# Substitutions in a minibinder against a spore germination protein domain

A leucine on one of the target's strands lies at the center of this site, ringed by hydrophobic binder side chains. The target is a bacterial spore germination immunoglobulin-like domain-containing protein, and its partner is a 92-residue minibinder.

Target: MKLTVLSLGFVLLSGWLTNPHIASSSIPVEPSPAQQSVLVDGLPVPIPEYSNELFQNVTVQKIGEDKYAVQGKARVFEGVIDYVVEDGHNELAKGTAKADKAAPGWGEFHFLLQVKKAEPNSTLILVLFEESGKDDGQRLAELPIALPER

Starting design: MLSAKEVKKKYPKEIEEYEKGGSLSEESQKEFFLQLFDLYVRTGGFDMGPVKKEDYTEEEQIAFIQIVLDNPIQRKLAFKEFRKAVEEELAQ

A model of the two together, with the target as the first chain:
């Protein structure tokens, strides 16, 4: 009962949704209930899942102090998933992952992410996207995910 | 440090159990998970950039493999990559 009612909702939703003109900084997507759970102190806790038009069932789980496991499915050109990690001011990491199928199919992916905070009190945002094949290199279908703290 | 063929030979019960959708106790699977992690890093089965095994503790390595194998669809992908590694070794 205590776990479900109190902590969510109020502060993040009001602050983040009221300024749609705020520019480039990634705003984390709110997760949906997970299909899987992990044990915390012997109790099952749902793993948050994230999705948009090109990425589905995306989970991020912390496996170490600066280490994360990322998995999900993607519908991207040549199966190439682009990602960055940001802290609202700087890009701290950048890379790619490969799904086992290319668009128009949905491919499965999993990869390791290692990234350290530049500032101890910052929040790290993993952004998945597809880089446009055109000369502008535009980021398509950005999926911003707050990296779990534990 | 085992090749993909050697992992297949040494851990036949573990491979069979996980391919069926089952699991093993944490103690029974530890060595198998460490060998899978090492194999995938060496063969590039996970395209995660320049991953170095030594940057991950044994607990982190086991946790990653456990996370992959806990998802039925990701489990299939992992064993597909494992079989591909065995086939590539046989082609040498």
């Amino acid at each position: 009962m205590k776990l479900t009612v109190l902590s969510l909702g109020f502060v993040l939703l009001s602050g983040w949704l009221t300024n749609p003109h705020i520019a480039s900084s990634s705003i984390p997507v709110e997760p949906s209930p997970a299909q899987q759970s992990v044990l915390v102190d012997g109790l099952p806790v749902p793993i948050p899942e994230y999705s948009n038009e090109l990425f589905q069932n995306v989970t991020v789980q912390k496996i170490g102090e600066d280490k994360y496991a990322v998995q999900g499915k993607a519908r991207v050109f040549e199966g190439v998933i682009d990602y960055v990690v940001e802290d609202g001011h700087n890009e701290l990491a950048k890379g790619t992952a490969k799904a086992d199928k290319a668009a128009p199919g949905w491919g499965e992916f999993h990869f390791l992410l290692q990234v350290k905070k530049a500032e101890p009190n910052s929040t790290l945002i993993l952004v998945l996207f597809e880089e446009s094949g055109k000369d502008d290199g535009q980021r398509l279908a950005e999926l911003p995910i707050a990296l779990p703290e534990r | 440090m085992l090749s993909a063929k050697e992992v297949k030979k040494k851990y036949p019960k573990e491979i069979e159990e996980y391919e069926k959708g089952g699991s093993l106790s944490e103690e029974s699977q530890k060595e198998f998970f460490l060998q899978l992690f090492d194999l995938y890093v060496r063969t590039g089965g996970f395209d995660m950039g320049p991953v170095k095994k030594e940057d991950y503790t044994e607990e982190e390595q086991i946790a990653f493999i456990q996370i992959v194998l806990d998802n039925p669809i990701q489990r299939k992908l992992a064993f597909k990559e494992f079989r591909k590694a065995v086939e590539e070794e046989l082609a040498q």

All structures and outcomes here are computed predictions, untested by experiment. Each candidate is made from and compared with the template, the best design so far, and its substitutions carry forward only where stated.

## M48→I and Q74→N

Binder M48 rests on target F111, while binder Q74 hydrogen-bonds to target E108, H110 and the F109 backbone. What do isoleucine and asparagine do here?

Result: The pair is predicted to weaken binding greatly. I48 adds target L112, but N74 hydrogen-bonds only to Q71 and H110, perhaps too short to reach the rest.

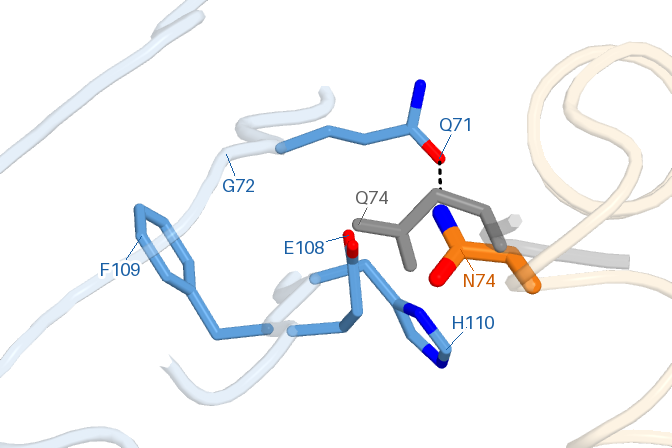
Q74→N, old side chain gray and new orange, with target Q71, E108, F109 and H110 in blue. Each close-up shows one of several predicted models, with close polar atoms joined by dashes; the text counts only contacts that most of the models share.

## F46→I and Y56→E

Binder loop residue F46 touches target H110, and Y56 lies against target K67 and L112. How does this candidate fare?

Result: It is predicted to be highly deleterious, with no reliable placement. A charge beside L112 may be costly.

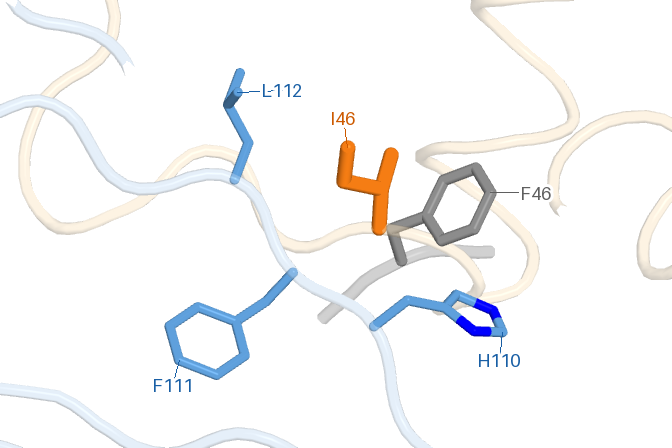
F46→I near target H110, F111 and L112.

## E60→W and L77→K

E60, in binder helix 4, forms a salt bridge with target K67; L77, in helix 5, meets target D100 and E108. What if both change?

Result: This is expected to hurt badly. The binding mode becomes uncertain, possibly because tryptophan cannot keep the salt bridge.

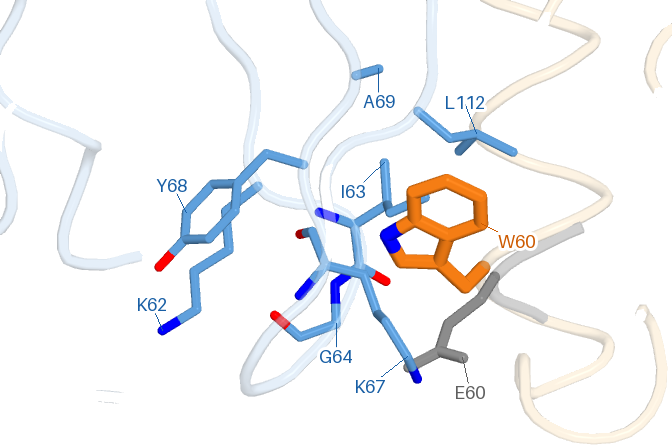
E60→W overlaid on the template's pose, near target I63, G64 and K67.

## V51→T and E60→Y

Binder V51 reaches from a loop to target L112. What happens when it turns polar and tyrosine replaces the glutamate facing target K67?

Result: The candidate is predicted to destabilize the complex severely. No dependable arrangement emerges; lost charge pairing and a less hydrophobic contact could both contribute.

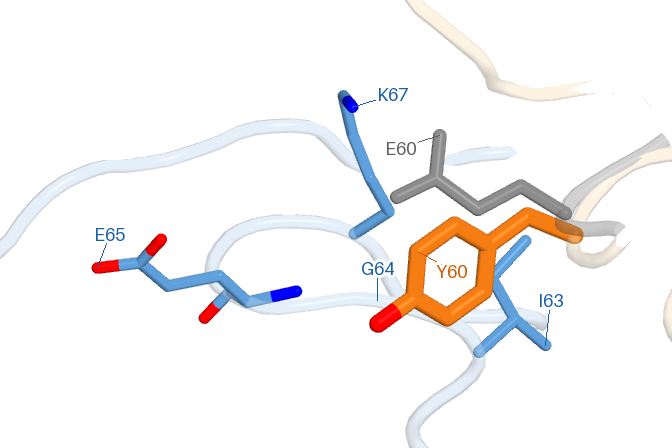
E60→Y overlaid on the template's pose, beside target I63, E65 and K67.

## F46→S and I67→H

Binder F46 meets target H110, and I67, in helix 4, covers target Q61 and A69. Do polar replacements suit them?

Result: They are predicted to be very harmful. H67 hydrogen-bonds to target Q61, S46 only grazes T96 and L112, and the binder shifts. Histidine may fit poorly over A69.

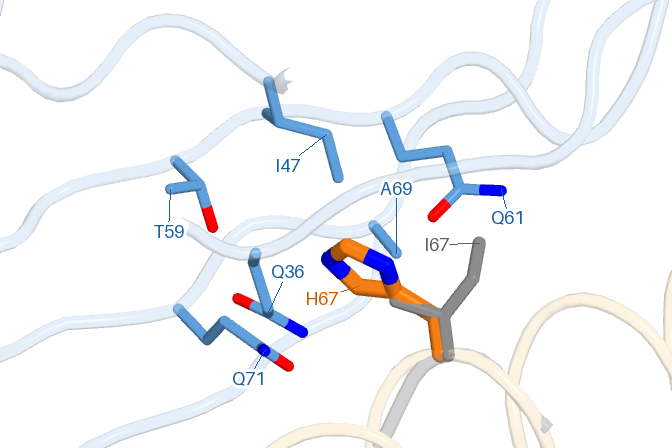
I67→H near target Q61, A69 and Q71, with the old binder overlaid on the new pose.

## D55→E and K80→Y

Binder D55 hydrogen-bonds through its loop backbone to target K67, while K80, in helix 5, has no lasting target contact. Does changing them matter?

Result: The pair is predicted to be neutral, and the template stays. E55 keeps the backbone bond and Y80 finds no steady partner, which probably explains the tolerance.

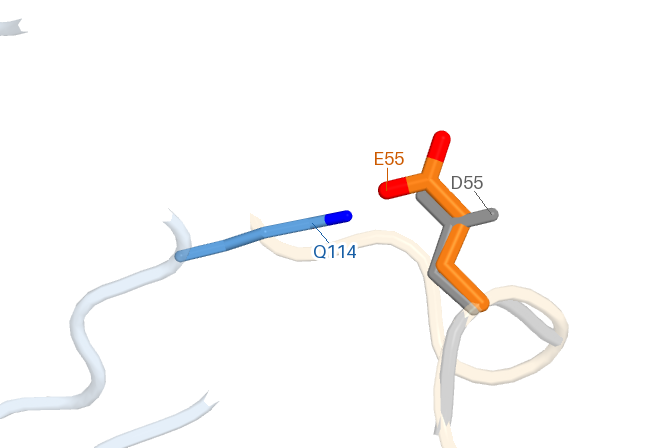
D55→E near target Q114.

## D55→G and A78→L

Binder D55 bonds to target K67, whereas A78, in helix 5, lacks a steady target contact. What follows from glycine and leucine?

Result: These are expected to hurt considerably, leaving the placement unresolved. Glycine might loosen the loop, or leucine might crowd its neighbors.

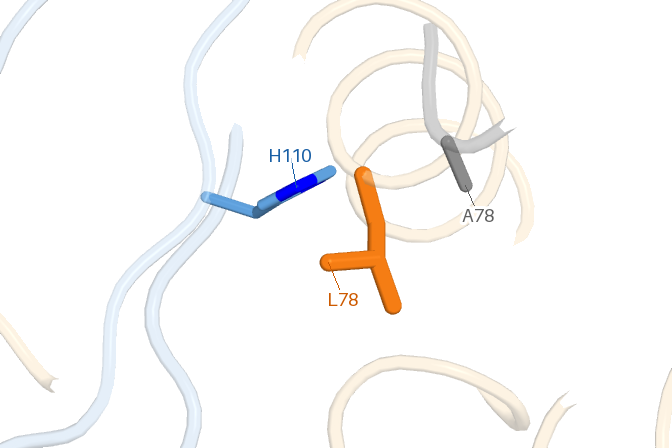
A78→L overlaid on the template's pose, near target H110.

## F46→M and Y56→M

Can methionines replace the binder's rings at F46, against target H110, and Y56, against target K67 and L112?

Result: The swap is predicted to weaken binding. Both keep those partners and the loop gains backbone bonds, but binder F37, M48 and V68 lose target contacts. Flexible chains may support the surrounding packing less well.

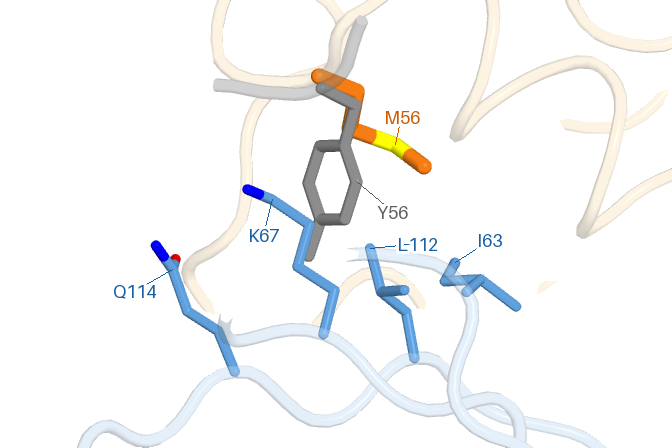
Y56→M beside target K67 and L112.

## I67→V and L77→N

Binder I67 sits on target Q61 and A69, and L77 on target D100 and E108. How do smaller side chains do?

Result: They are predicted to be harmful. V67 keeps its partners and N77 hydrogen-bonds to E108, but binder Q74 loses its own E108 bond, suggesting competition. Binder E81 also nears the like-charged target D100.

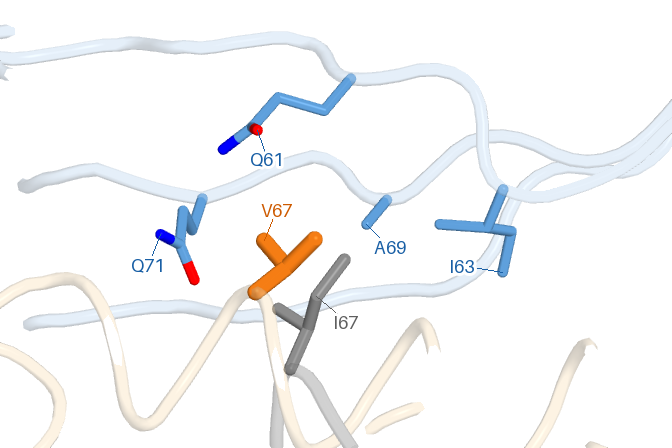
I67→V beside target Q61 and A69.

## F64→Y and A78→S

Binder F64, in helix 4, presses on target A69 and L112; A78 has no regular target partner. What if each gains a hydroxyl?

Result: The additions are predicted to destabilize the complex greatly, and no clear pose remains. Burying a hydroxyl in this hydrophobic patch is a plausible cause.

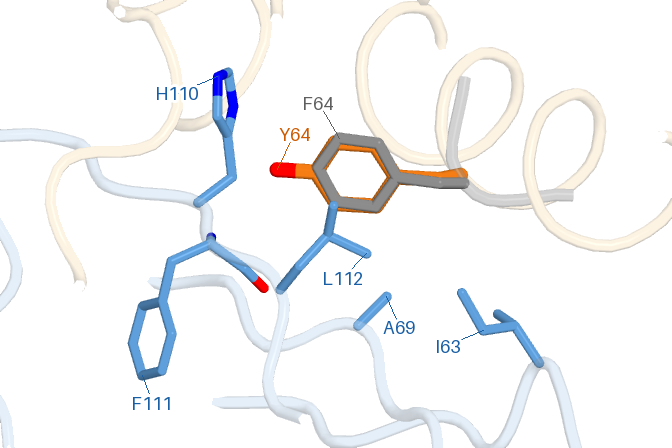
F64→Y overlaid on the template's pose, near target A69 and L112.

## F46→K and D47→F

In the binder's loop, F46 touches target H110 and D47 touches target K98. What do lysine and phenylalanine bring?

Result: The pair is predicted to be beneficial, and this candidate becomes the template. F47 lies against K98 and forms a backbone-to-backbone hydrogen bond with it. K46 has no steady contact, while binder Y40 takes up H110. The backbone pairing may anchor the loop, though neither substitution is tested alone.

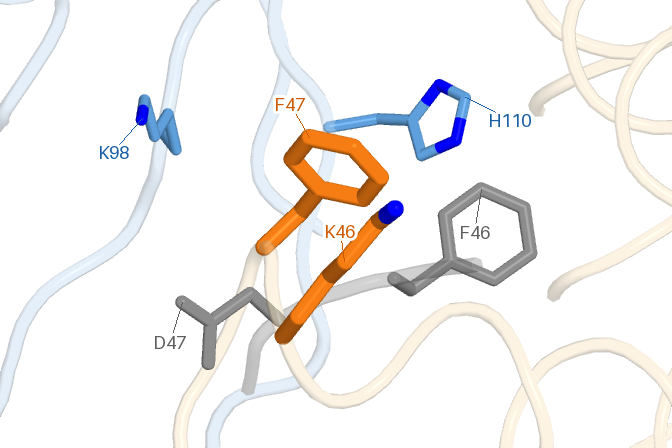
D47→F and F46→K with target K98 and H110.

## F64→L and D70→S

In binder helix 4, F64 covers target A69 and L112, and the D70 backbone bonds to target Q36. Can leucine and serine serve instead?

Result: They are predicted to weaken binding sharply. L64 trades A69 for I63, S70 leaves Q36, and binder F47 loses its backbone bond. Leucine may underfill the ring's space.

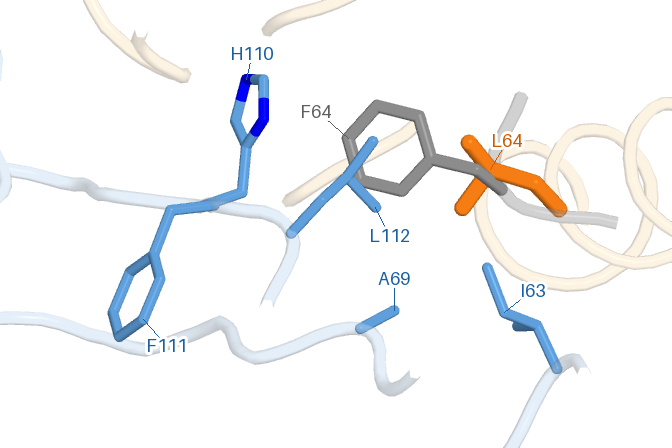
F64→L among target I63, A69 and L112.

## Y56→F and N71→R

Binder Y56 leans on target K67 and L112, and N71 on target Q36. How do these loop substitutions fare?

Result: Together they are predicted to be strongly deleterious. F56 keeps its partners, but R71 loses Q36, the pose moves, and bonds to target K98 and G72 disappear. The contacts do not reveal which substitution drives this.

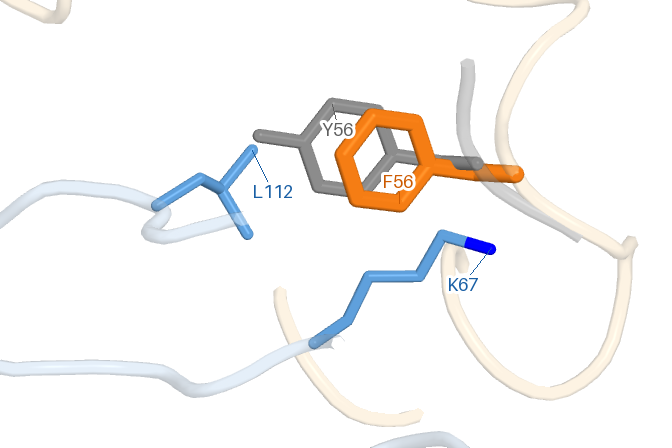
Y56→F near target K67 and L112, with the old binder overlaid on the new pose.

## M48→Q and G49→N

Binder M48 contacts target F111 and L112, while G49 just brushes target T96. What do amides do in this loop?

Result: They are predicted to strengthen binding, and both join the template. Q48 retains its partners, adds target A97 and hydrogen-bonds to the L112 backbone. N49 meets target G95 and bonds to Y83 and the T96 backbone. Satisfying these exposed polar groups probably outweighs a lost bond to target Q36.

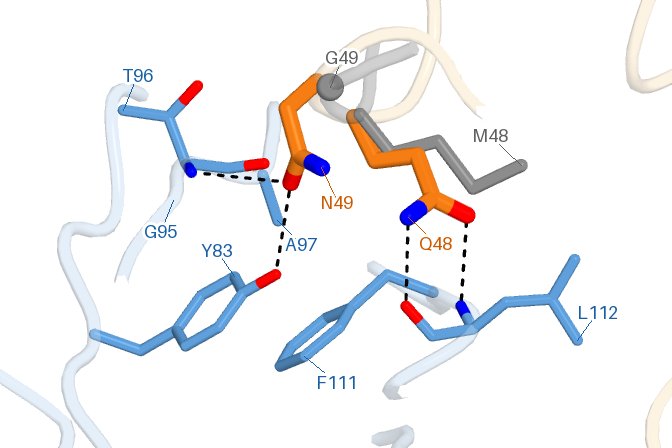
M48→Q and G49→N with target Y83, T96, A97, F111 and L112.

## E60→W and F64→R

Binder E60 pairs with target K67, and F64 nestles among target A69, F111 and L112. What comes of tryptophan and arginine?

Result: This candidate is expected to hurt severely and has no trustworthy pose. It removes the salt bridge and probably buries a charge.

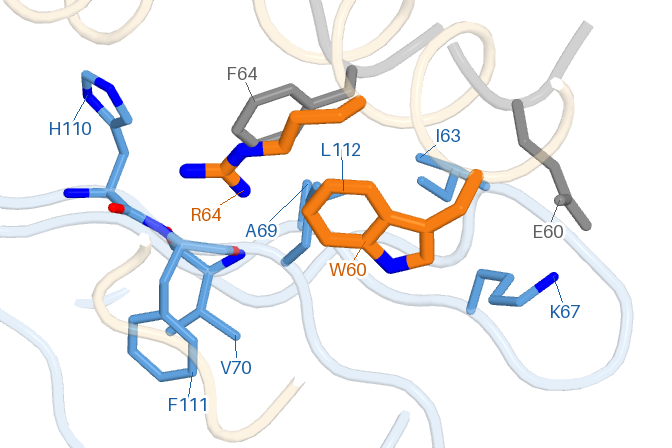
E60→W and F64→R overlaid on the template's pose, near target K67, A69 and L112.

## E60→R and N71→M

Binder E60 bridges to target K67 but also lies near the acidic D66; binder N71 skims target Q36 and Q71. How does a charge reversal fare alongside methionine?

Result: The combination is predicted to be very harmful, with the placement left uncertain. Repulsion from K67 may exceed any attraction to D66.

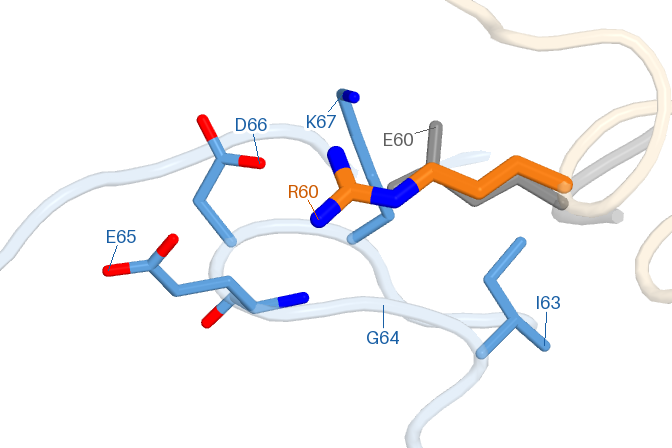
E60→R overlaid on the template's pose, near target D66 and K67.

## What does this target want from a binder?

The best design carries F46→K, D47→F, M48→Q and G49→N, which together are predicted to strengthen binding greatly over the start.

Final design: MLSAKEVKKKYPKEIEEYEKGGSLSEESQKEFFLQLFDLYVRTGGKFQNPVKKEDYTEEEQIAFIQIVLDNPIQRKLAFKEFRKAVEEELAQ

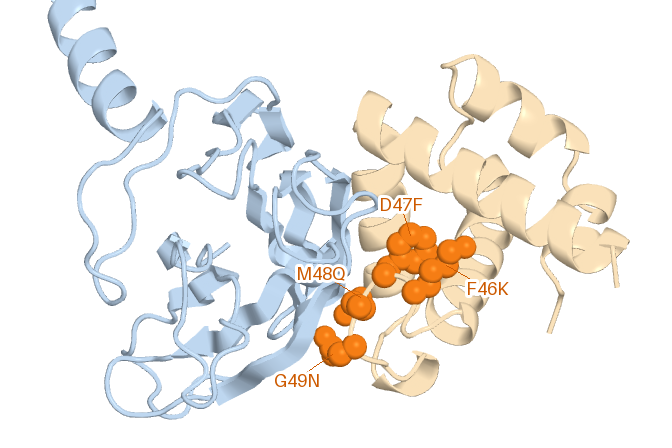
The final complex, target pale blue and binder pale orange, with the substituted side chains as orange spheres.

The predictions favor a binder loop that hydrogen-bonds to the target's strand backbones: F47 at target K98, and the amides Q48 and N49 at L112 and T96. Binder position 46 need not be aromatic in this setting.

They also favor keeping binder F37, Y40, Y56 and F64 around target L112, with hydrophobic I67 over A69 and L77 beside D100 and E108. Polar support comes from the binder's acidic E60, facing target K67, and from Q74, long enough to reach target E108, F109 and H110.

The predictions argue against aromatic or positive residues at binder position 60, smaller or more polar ones at 64, and a shorter amide at 74. Because every candidate pairs substitutions, these preferences for single positions remain inferences.